Editing a nanobody against an archaeal MBL fold metallo-hydrolase

Target, the metallo-hydrolase sequence used here: MEEELSLIVNLRGELIVVSGCSHRGVVNTVKYAMAVTGVPNVRAVIGGLHLMIFSEKRVARTIEELAKLEVKEFYIGHCTGEKAIKQFKSAFGEVVHRTKSGMVITL

Starting nanobody, numbered sequentially along its chain: QVQLQESGGGLVQAGGSLRLSCVASGRINEYDRMVWFRQAPGKERKFVAAIFLGSKRYAESVKGRFTISRDNAKNTVHLQMNSLKPEDTAVYYCHSADVLTVKEYWGKGTQVTVSS

The predicted pose of the binder on its target:
Amino acid sequence: MEEELSLIVNLRGELIVVSGCSHRGVVNTVKYAMAVTGVPNVRAVIGGLHLMIFSEKRVARTIEELAKLEVKEFYIGHCTGEKAIKQFKSAFGEVVHRTKSGMVITL
Amino acid sequence: QVQLQESGGGLVQAGGSLRLSCVASGRINEYDRMVWFRQAPGKERKFVAAIFLGSKRYAESVKGRFTISRDNAKNTVHLQMNSLKPEDTAVYYCHSADVLTVKEYWGKGTQVTVSS
């Protein structure tokens, strides 16, 4: 049984969205978090993002949607895929951080 | 292949303003992230500002003083620099990154010098 969980944290009026290797997609998860909390500001998205299986064009569209949502930082890991991580860095630059086992994220 | 050419640098007194331009000689599109970096003598190149699909990001040290903008019709990106300080003295570099292909291009830089 595959169950996907997301953790939504309201930190000082900004959202932190923690997502595993989500099949529902990162954009939908962020939009849902904004809708249920009523908080429009997204401080960070943390997780695998599950983008490694998608075409470069599909990843670019995902990035476009995240830019429109004005997500401030990304902490992304193994499910994202090397190609997709490079595309994220091309779009968002130094606010894209690769996650590692034991990593400490300070927000 | 994209070639980037910066202009608009120069010498200005503290508190003054400058407007930098970066003209692209190749085709750039809405998926090209455009960035200004700067490098002071003996220091590492540092992020200043970026624009991607209208979304703008700034280094904390320039927020509120600098404004990045894009004129897609002219393949040009600008950096409006207000309330300049001596610590803003650096060579300013234009950089482009293609989100689809991940290709990157750098300009040759333009010198900005802010005197006290």

All structures and effects described here come from computation, not from experiment.

Step 1. The nanobody's F52, in CDR2, rests against the target's I63, A67, A91 and F92. Does F52→E leave binding intact? Prediction: No, it severely impairs binding. No reliable complex emerges, probably because a charged carboxylate is a poor substitute for an aromatic ring on this hydrophobic patch.

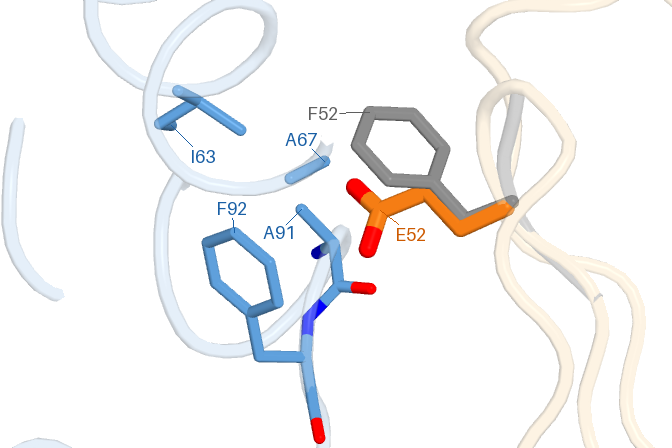
F52→E overlaid on the earlier pose near target I63, A67, A91 and F92, with the old side chain gray, the new one orange and target residues blue. In every panel, a dashed line is a polar contact in that particular model; the discussion ignores those that don't recur across predictions.

Step 2. In CDR2, S55 has no steady contact, while R57 hydrogen-bonds to the target's backbone at V71 and K72. What happens to binding if we go with S55→T and R57→I? Prediction: It gets much weaker, with no dependable placement on the target. Isoleucine's side chain cannot donate hydrogen bonds, a plausible cause, although neither edit is tried alone.

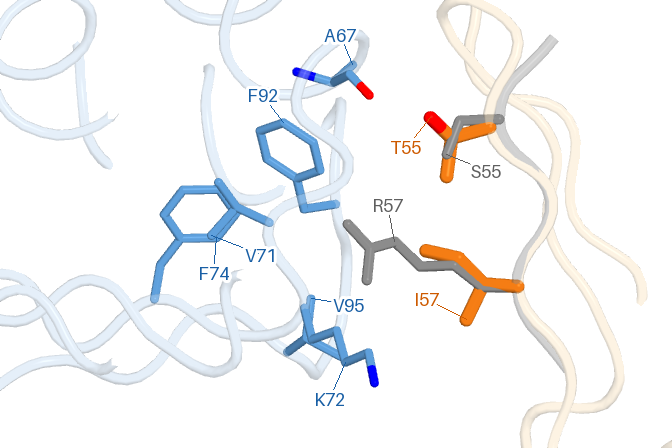
S55→T and R57→I overlaid on the earlier pose near target V71, K72 and F92.

Step 3. E30 in CDR1 makes no lasting contact, and V102 in CDR3 lies against the target's K86 and Q87. Do E30→K and V102→T improve binding, or are they a liability? Prediction: They improve binding, and both are kept. K30 forms a salt bridge with target E64, T102 retains valine's partners, and the nanobody's Y31 gains contact with target A60. The charge pairing is an appealing explanation, but the polar threonine may also contribute.

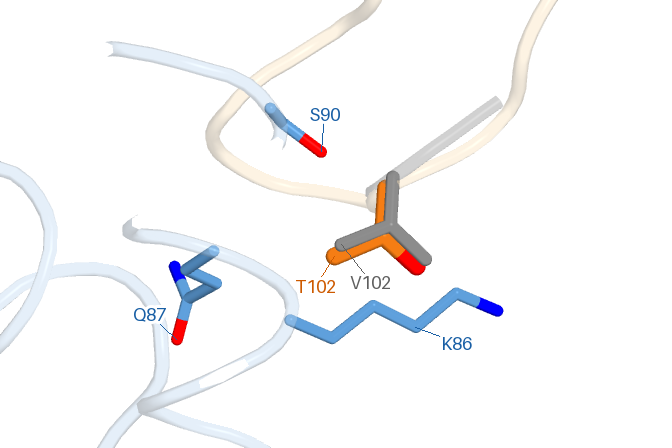
V102→T beside target K86, Q87 and S90.

Step 4. F52 covers the hydrophobic patch. In CDR3, A97 touches target S90, T102 meets K86 and Q87, and V99 nestles among A60, I63, S90 and A91, its backbone hydrogen-bonded to Q87. How do F52→V, A97→K, V99→F and T102→Y affect complex formation? Prediction: It is strongly disfavoured, and no convincing arrangement is found. Shrinking position 52 while enlarging the CDR3 residues may spoil the fit in several places.

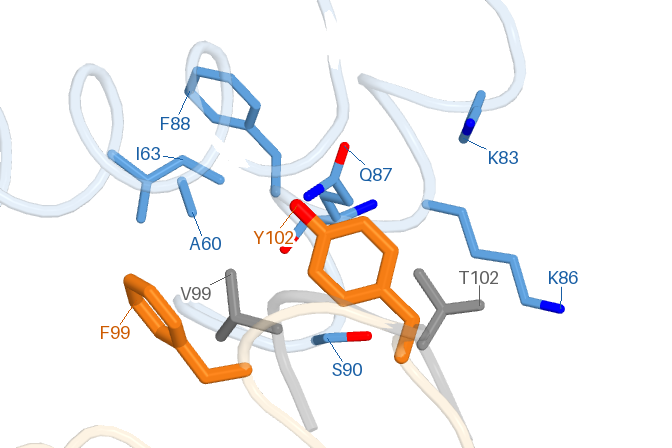
V99→F and T102→Y overlaid on the earlier pose near target A60, I63, K86 and Q87.

Step 5. V99 occupies the largely nonpolar niche formed by the target's A60, I63, S90 and A91. What is the binding consequence of V99→E? Prediction: Greatly reduced binding, with no trustworthy model of the complex. Burying a charge here probably costs water interactions that the niche cannot replace.

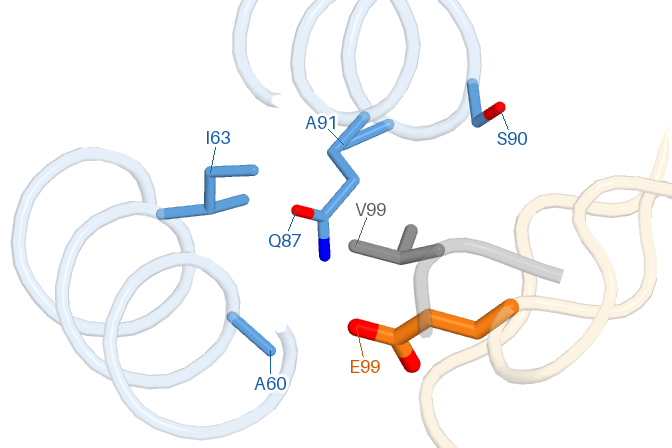
V99→E overlaid on the earlier pose near target A60, I63, S90 and A91.

Step 6. K30 pairs with target E64, and F52 now contacts I63, A67 and A91. Is binding preserved with K30→Q and F52→W? Prediction: No, it is sharply reduced, and the nanobody's position becomes uncertain. Glutamine cannot form the salt bridge and tryptophan needs more room, so either could be responsible.

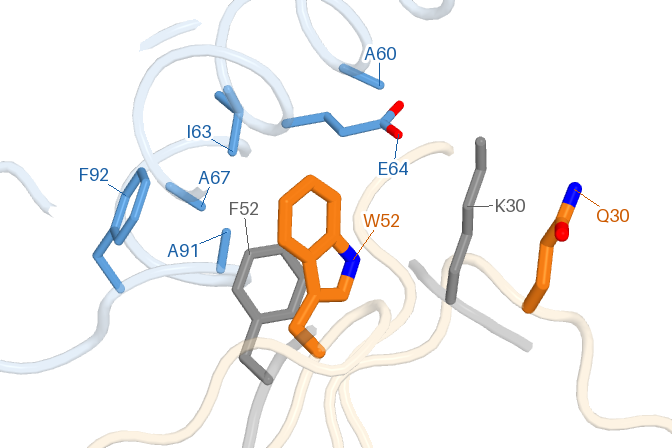
K30→Q and F52→W near target I63, E64, A67 and A91.

Step 7. Y31 in CDR1 leans on the target's A60 and hydrogen-bonds to E64. Does Y31→I leave binding intact? Prediction: No, it impairs binding. I31 touches E64 but loses the hydrogen bond and the A60 contact, while the nanobody's L100 picks up target E56. Tyrosine seems suited to this spot because it offers both a ring and a hydroxyl.

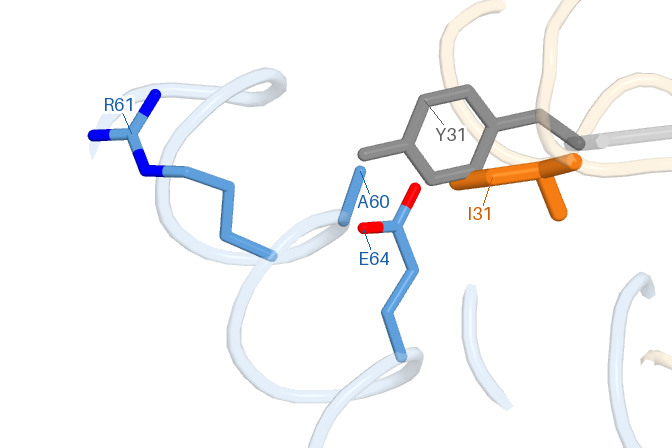
Y31→I beside target A60, R61 and E64.

Step 8. F52 sits on the target's I63, A67 and A91. What happens to binding if we go with F52→W alone? Prediction: It gets much weaker. W52 keeps those partners and also reaches E64 and F92, so broader contact need not mean a better design. The larger ring may fit awkwardly, though the contacts do not reveal why.

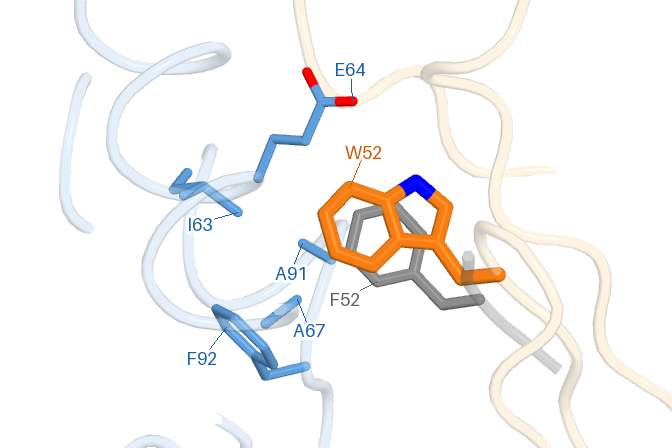
F52→W among target I63, E64, A67, A91 and F92.

Step 9. In CDR3, A97 touches target S90, and L100 lies along K57 and A60. Do A97→N and L100→R improve binding, or are they a liability? Prediction: They are a serious liability, leaving no credible complex. Asparagine may crowd S90, and arginine would bring positive charge close to K57, but their effects cannot be separated.

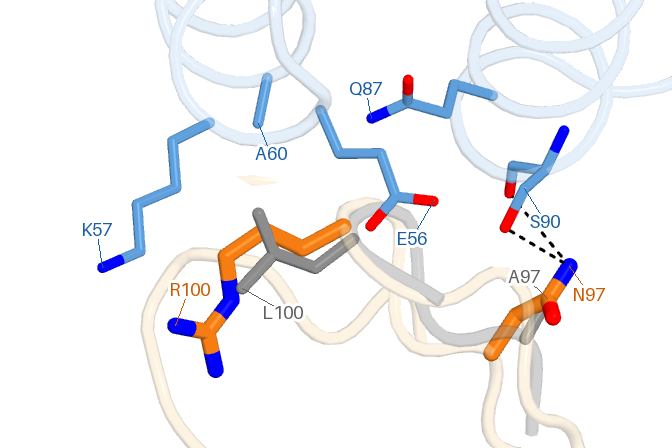
A97→N and L100→R near target E56, K57, A60 and S90.

Step 10. K30 makes the salt bridge to target E64, and V99 fills its niche beside A60, I63, S90 and A91. How do K30→D and V99→A affect complex formation? Prediction: It is strongly disfavoured. D30 has no steady partner, and A99 keeps only A91 and the backbone bond to Q87. Y31 shifts its packing from target A60 to E64, and L100 gains E56. The lost charge pair and an underfilled niche could both matter.

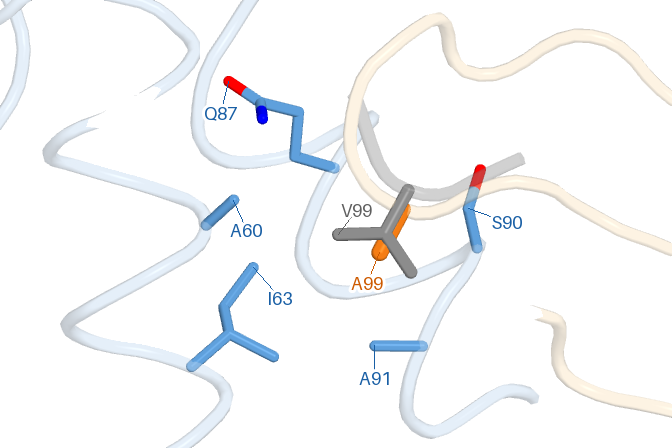
V99→A among target A60, I63, Q87, S90 and A91.

Step 11. V99 spans the space from the target's A60 and I63 to S90 and A91. What is the binding consequence of V99→L? Prediction: Reduced binding. L99 contacts A60, I63 and Q87 and retains the backbone bond, but lets go of S90 and A91. The niche apparently selects for shape as well as hydrophobicity.

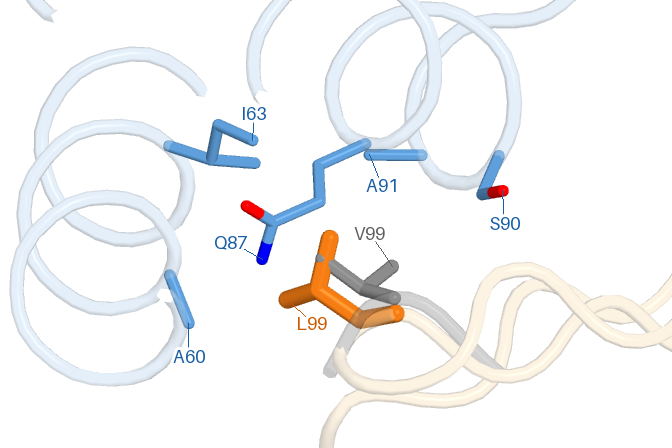
V99→L among target A60, I63, Q87, S90 and A91.

Step 12. R33 in CDR1 rests on target A91 and F92, F52 covers the hydrophobic patch, R57 now hydrogen-bonds to the F92 backbone, and L100 meets K57 and A60. Is binding preserved with R33→S, F52→D, R57→H and L100→V? Prediction: No, it falls steeply, with no reliable docking. Aspartate at 52 recalls the glutamate of step 1, though the other shortened side chains may share the blame.

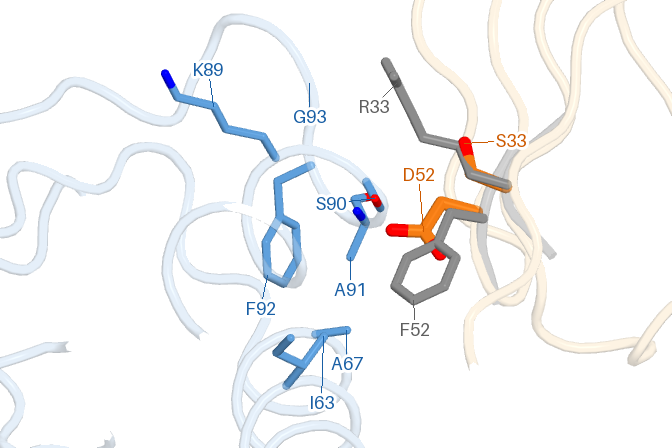
R33→S and F52→D overlaid on the earlier pose near target I63, A67, A91 and F92.

Step 13. K30 and Y31 both engage target E64, R57 bonds to the F92 backbone, and L100 touches K57 and A60. Do K30→T, Y31→R, R57→K and L100→M leave binding intact? Prediction: No, they impair it. T30 disengages, R31 takes over the salt bridge to E64, and the nanobody's new K57 only grazes target K72. M100 contacts target E56 and K57, and V99 loses S90. The relocated salt bridge seems insufficient to offset the losses.

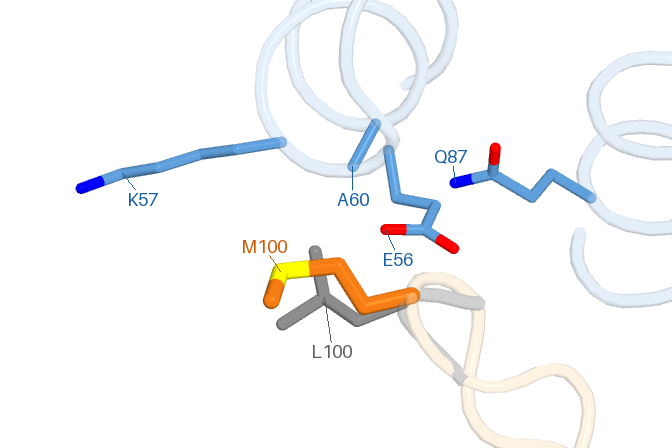
L100→M beside target E56, K57 and A60.

Step 14. Y31 hydrogen-bonds to target E64 and R57 to the F92 backbone, while D98 in CDR3 just brushes S90 and V99 fills its niche. What happens to binding if we go with Y31→F, R57→F, D98→N and V99→I? Prediction: It gets much weaker, and no placement is convincing. Both phenylalanines remove hydrogen-bond donors and isoleucine adds bulk, but no single cause stands out.

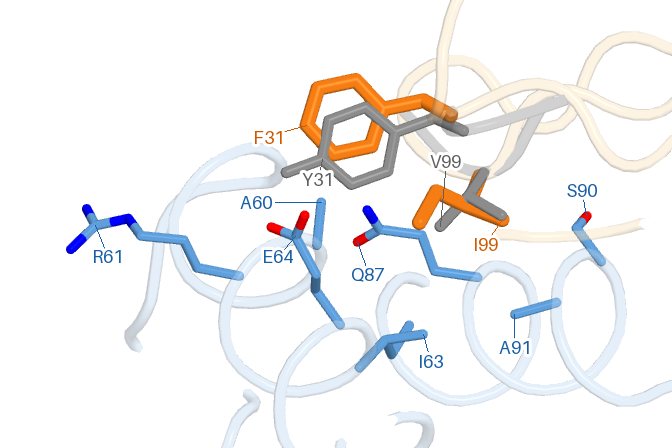
Y31→F and V99→I near target A60, I63, E64 and A91.

Step 15. S55 in CDR2 has no regular partner on the target. Does S55→L improve binding, or is it a liability? Prediction: Neither; it is about neutral. L55 reaches target E70, a charged residue that probably offers leucine little. The best design so far remains that of step 3.

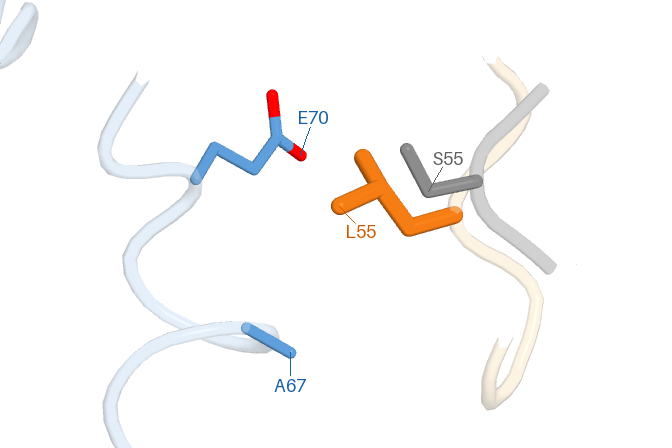
S55→L near target A67 and E70.

Step 16. A97 sits against the target's S90. How does A97→Y affect complex formation? Prediction: It is strongly disfavoured, with no dependable bound structure. There is probably too little room for a ring, consistent with the larger residues tried here in steps 4 and 9.

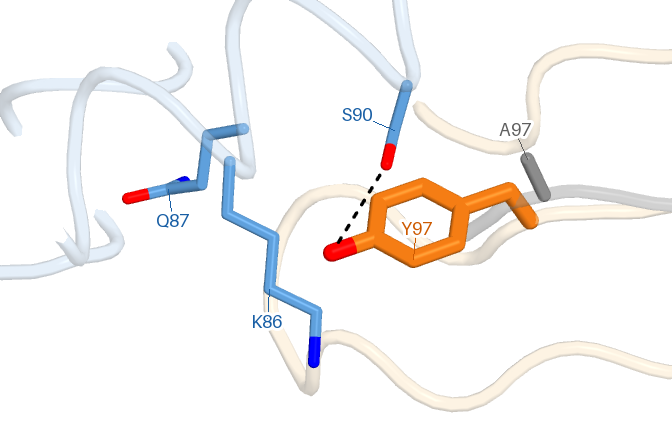
A97→Y near target K86, Q87 and S90.

Step 17. D32 in CDR1 makes no steady contact with the target. What is the binding consequence of D32→M? Prediction: Enhanced binding, and the edit is carried forward. M32 has no steady contact either, so the contacts do not explain the gain. An indirect effect on loop shape or charge is possible.

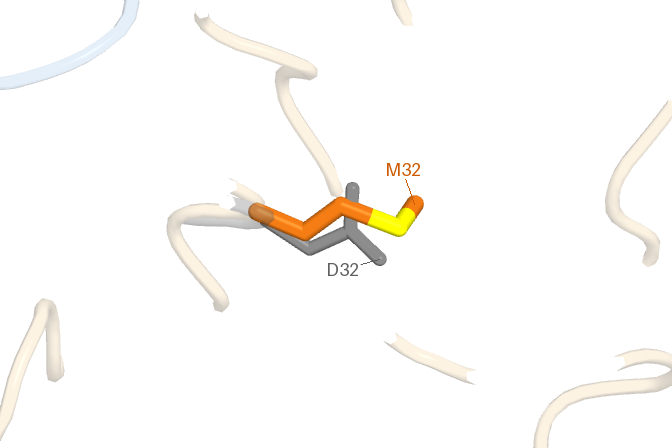
D32→M, with no target residue close enough to be drawn.

Step 18. N29 and M34 in CDR1, and G54 and S55 in CDR2, all lack steady target contacts. Is binding preserved with N29→H, M34→F, G54→R and S55→L? Prediction: Preserved and improved, so these edits are kept. Of the new residues, only L55 engages the target, this time at F92. V99 loses target I63, and L100 loses A60. An aromatic partner may suit leucine better than E70 does, but S55→L alone is neutral in step 15, so it cannot take sole credit.

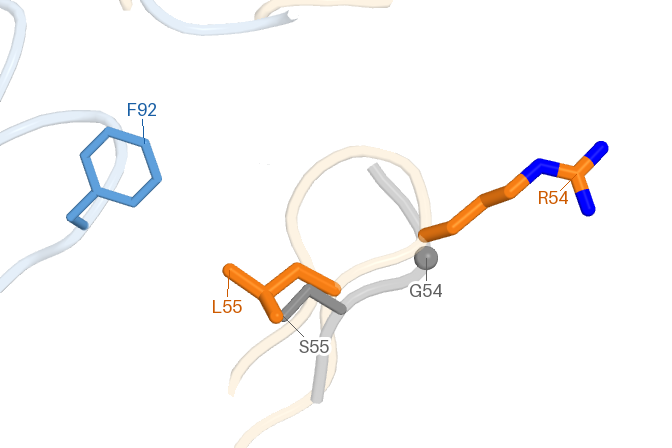
G54→R and S55→L near target F92.

The best design overall combines the edits of steps 3, 17 and 18. It has a confidently modelled interface and is predicted to bind far better than the starting nanobody.

Final nanobody: QVQLQESGGGLVQAGGSLRLSCVASGRIHKYMRFVWFRQAPGKERKFVAAIFLRLKRYAESVKGRFTISRDNAKNTVHLQMNSLKPEDTAVYYCHSADVLTTKEYWGKGTQVTVSS

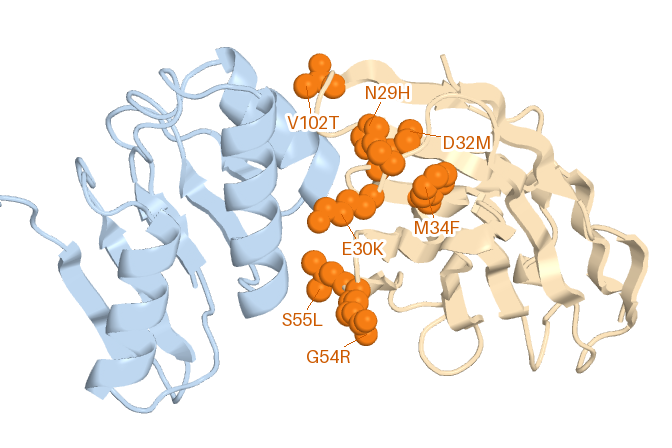
The final complex, with the target pale blue, the nanobody pale orange and the side chains that differ from the start as orange spheres.

What does this target want from a binder? The predictions favour closely fitted nonpolar side chains on its helical surface: phenylalanine at nanobody position 52 against target I63, A67 and A91, valine at 99 between A60 and A91 with its backbone bonded to Q87, and a small alanine at 97 beside S90. For the acidic target E64, they favour a positive lysine at 30 and a hydrogen-bonding tyrosine at 31.

The favoured design also has R57 bonded to the target's F92 backbone, L55 against F92, T102 against K86 and Q87, and the unchanged R33, L53 and L100, although their individual contributions are unresolved. Positions without direct contact can matter too, as M32 suggests. The predictions argue against acidic residues at 52 or 99, extra bulk at 52, 97 or 99, and giving up the hydrogen bond from position 31.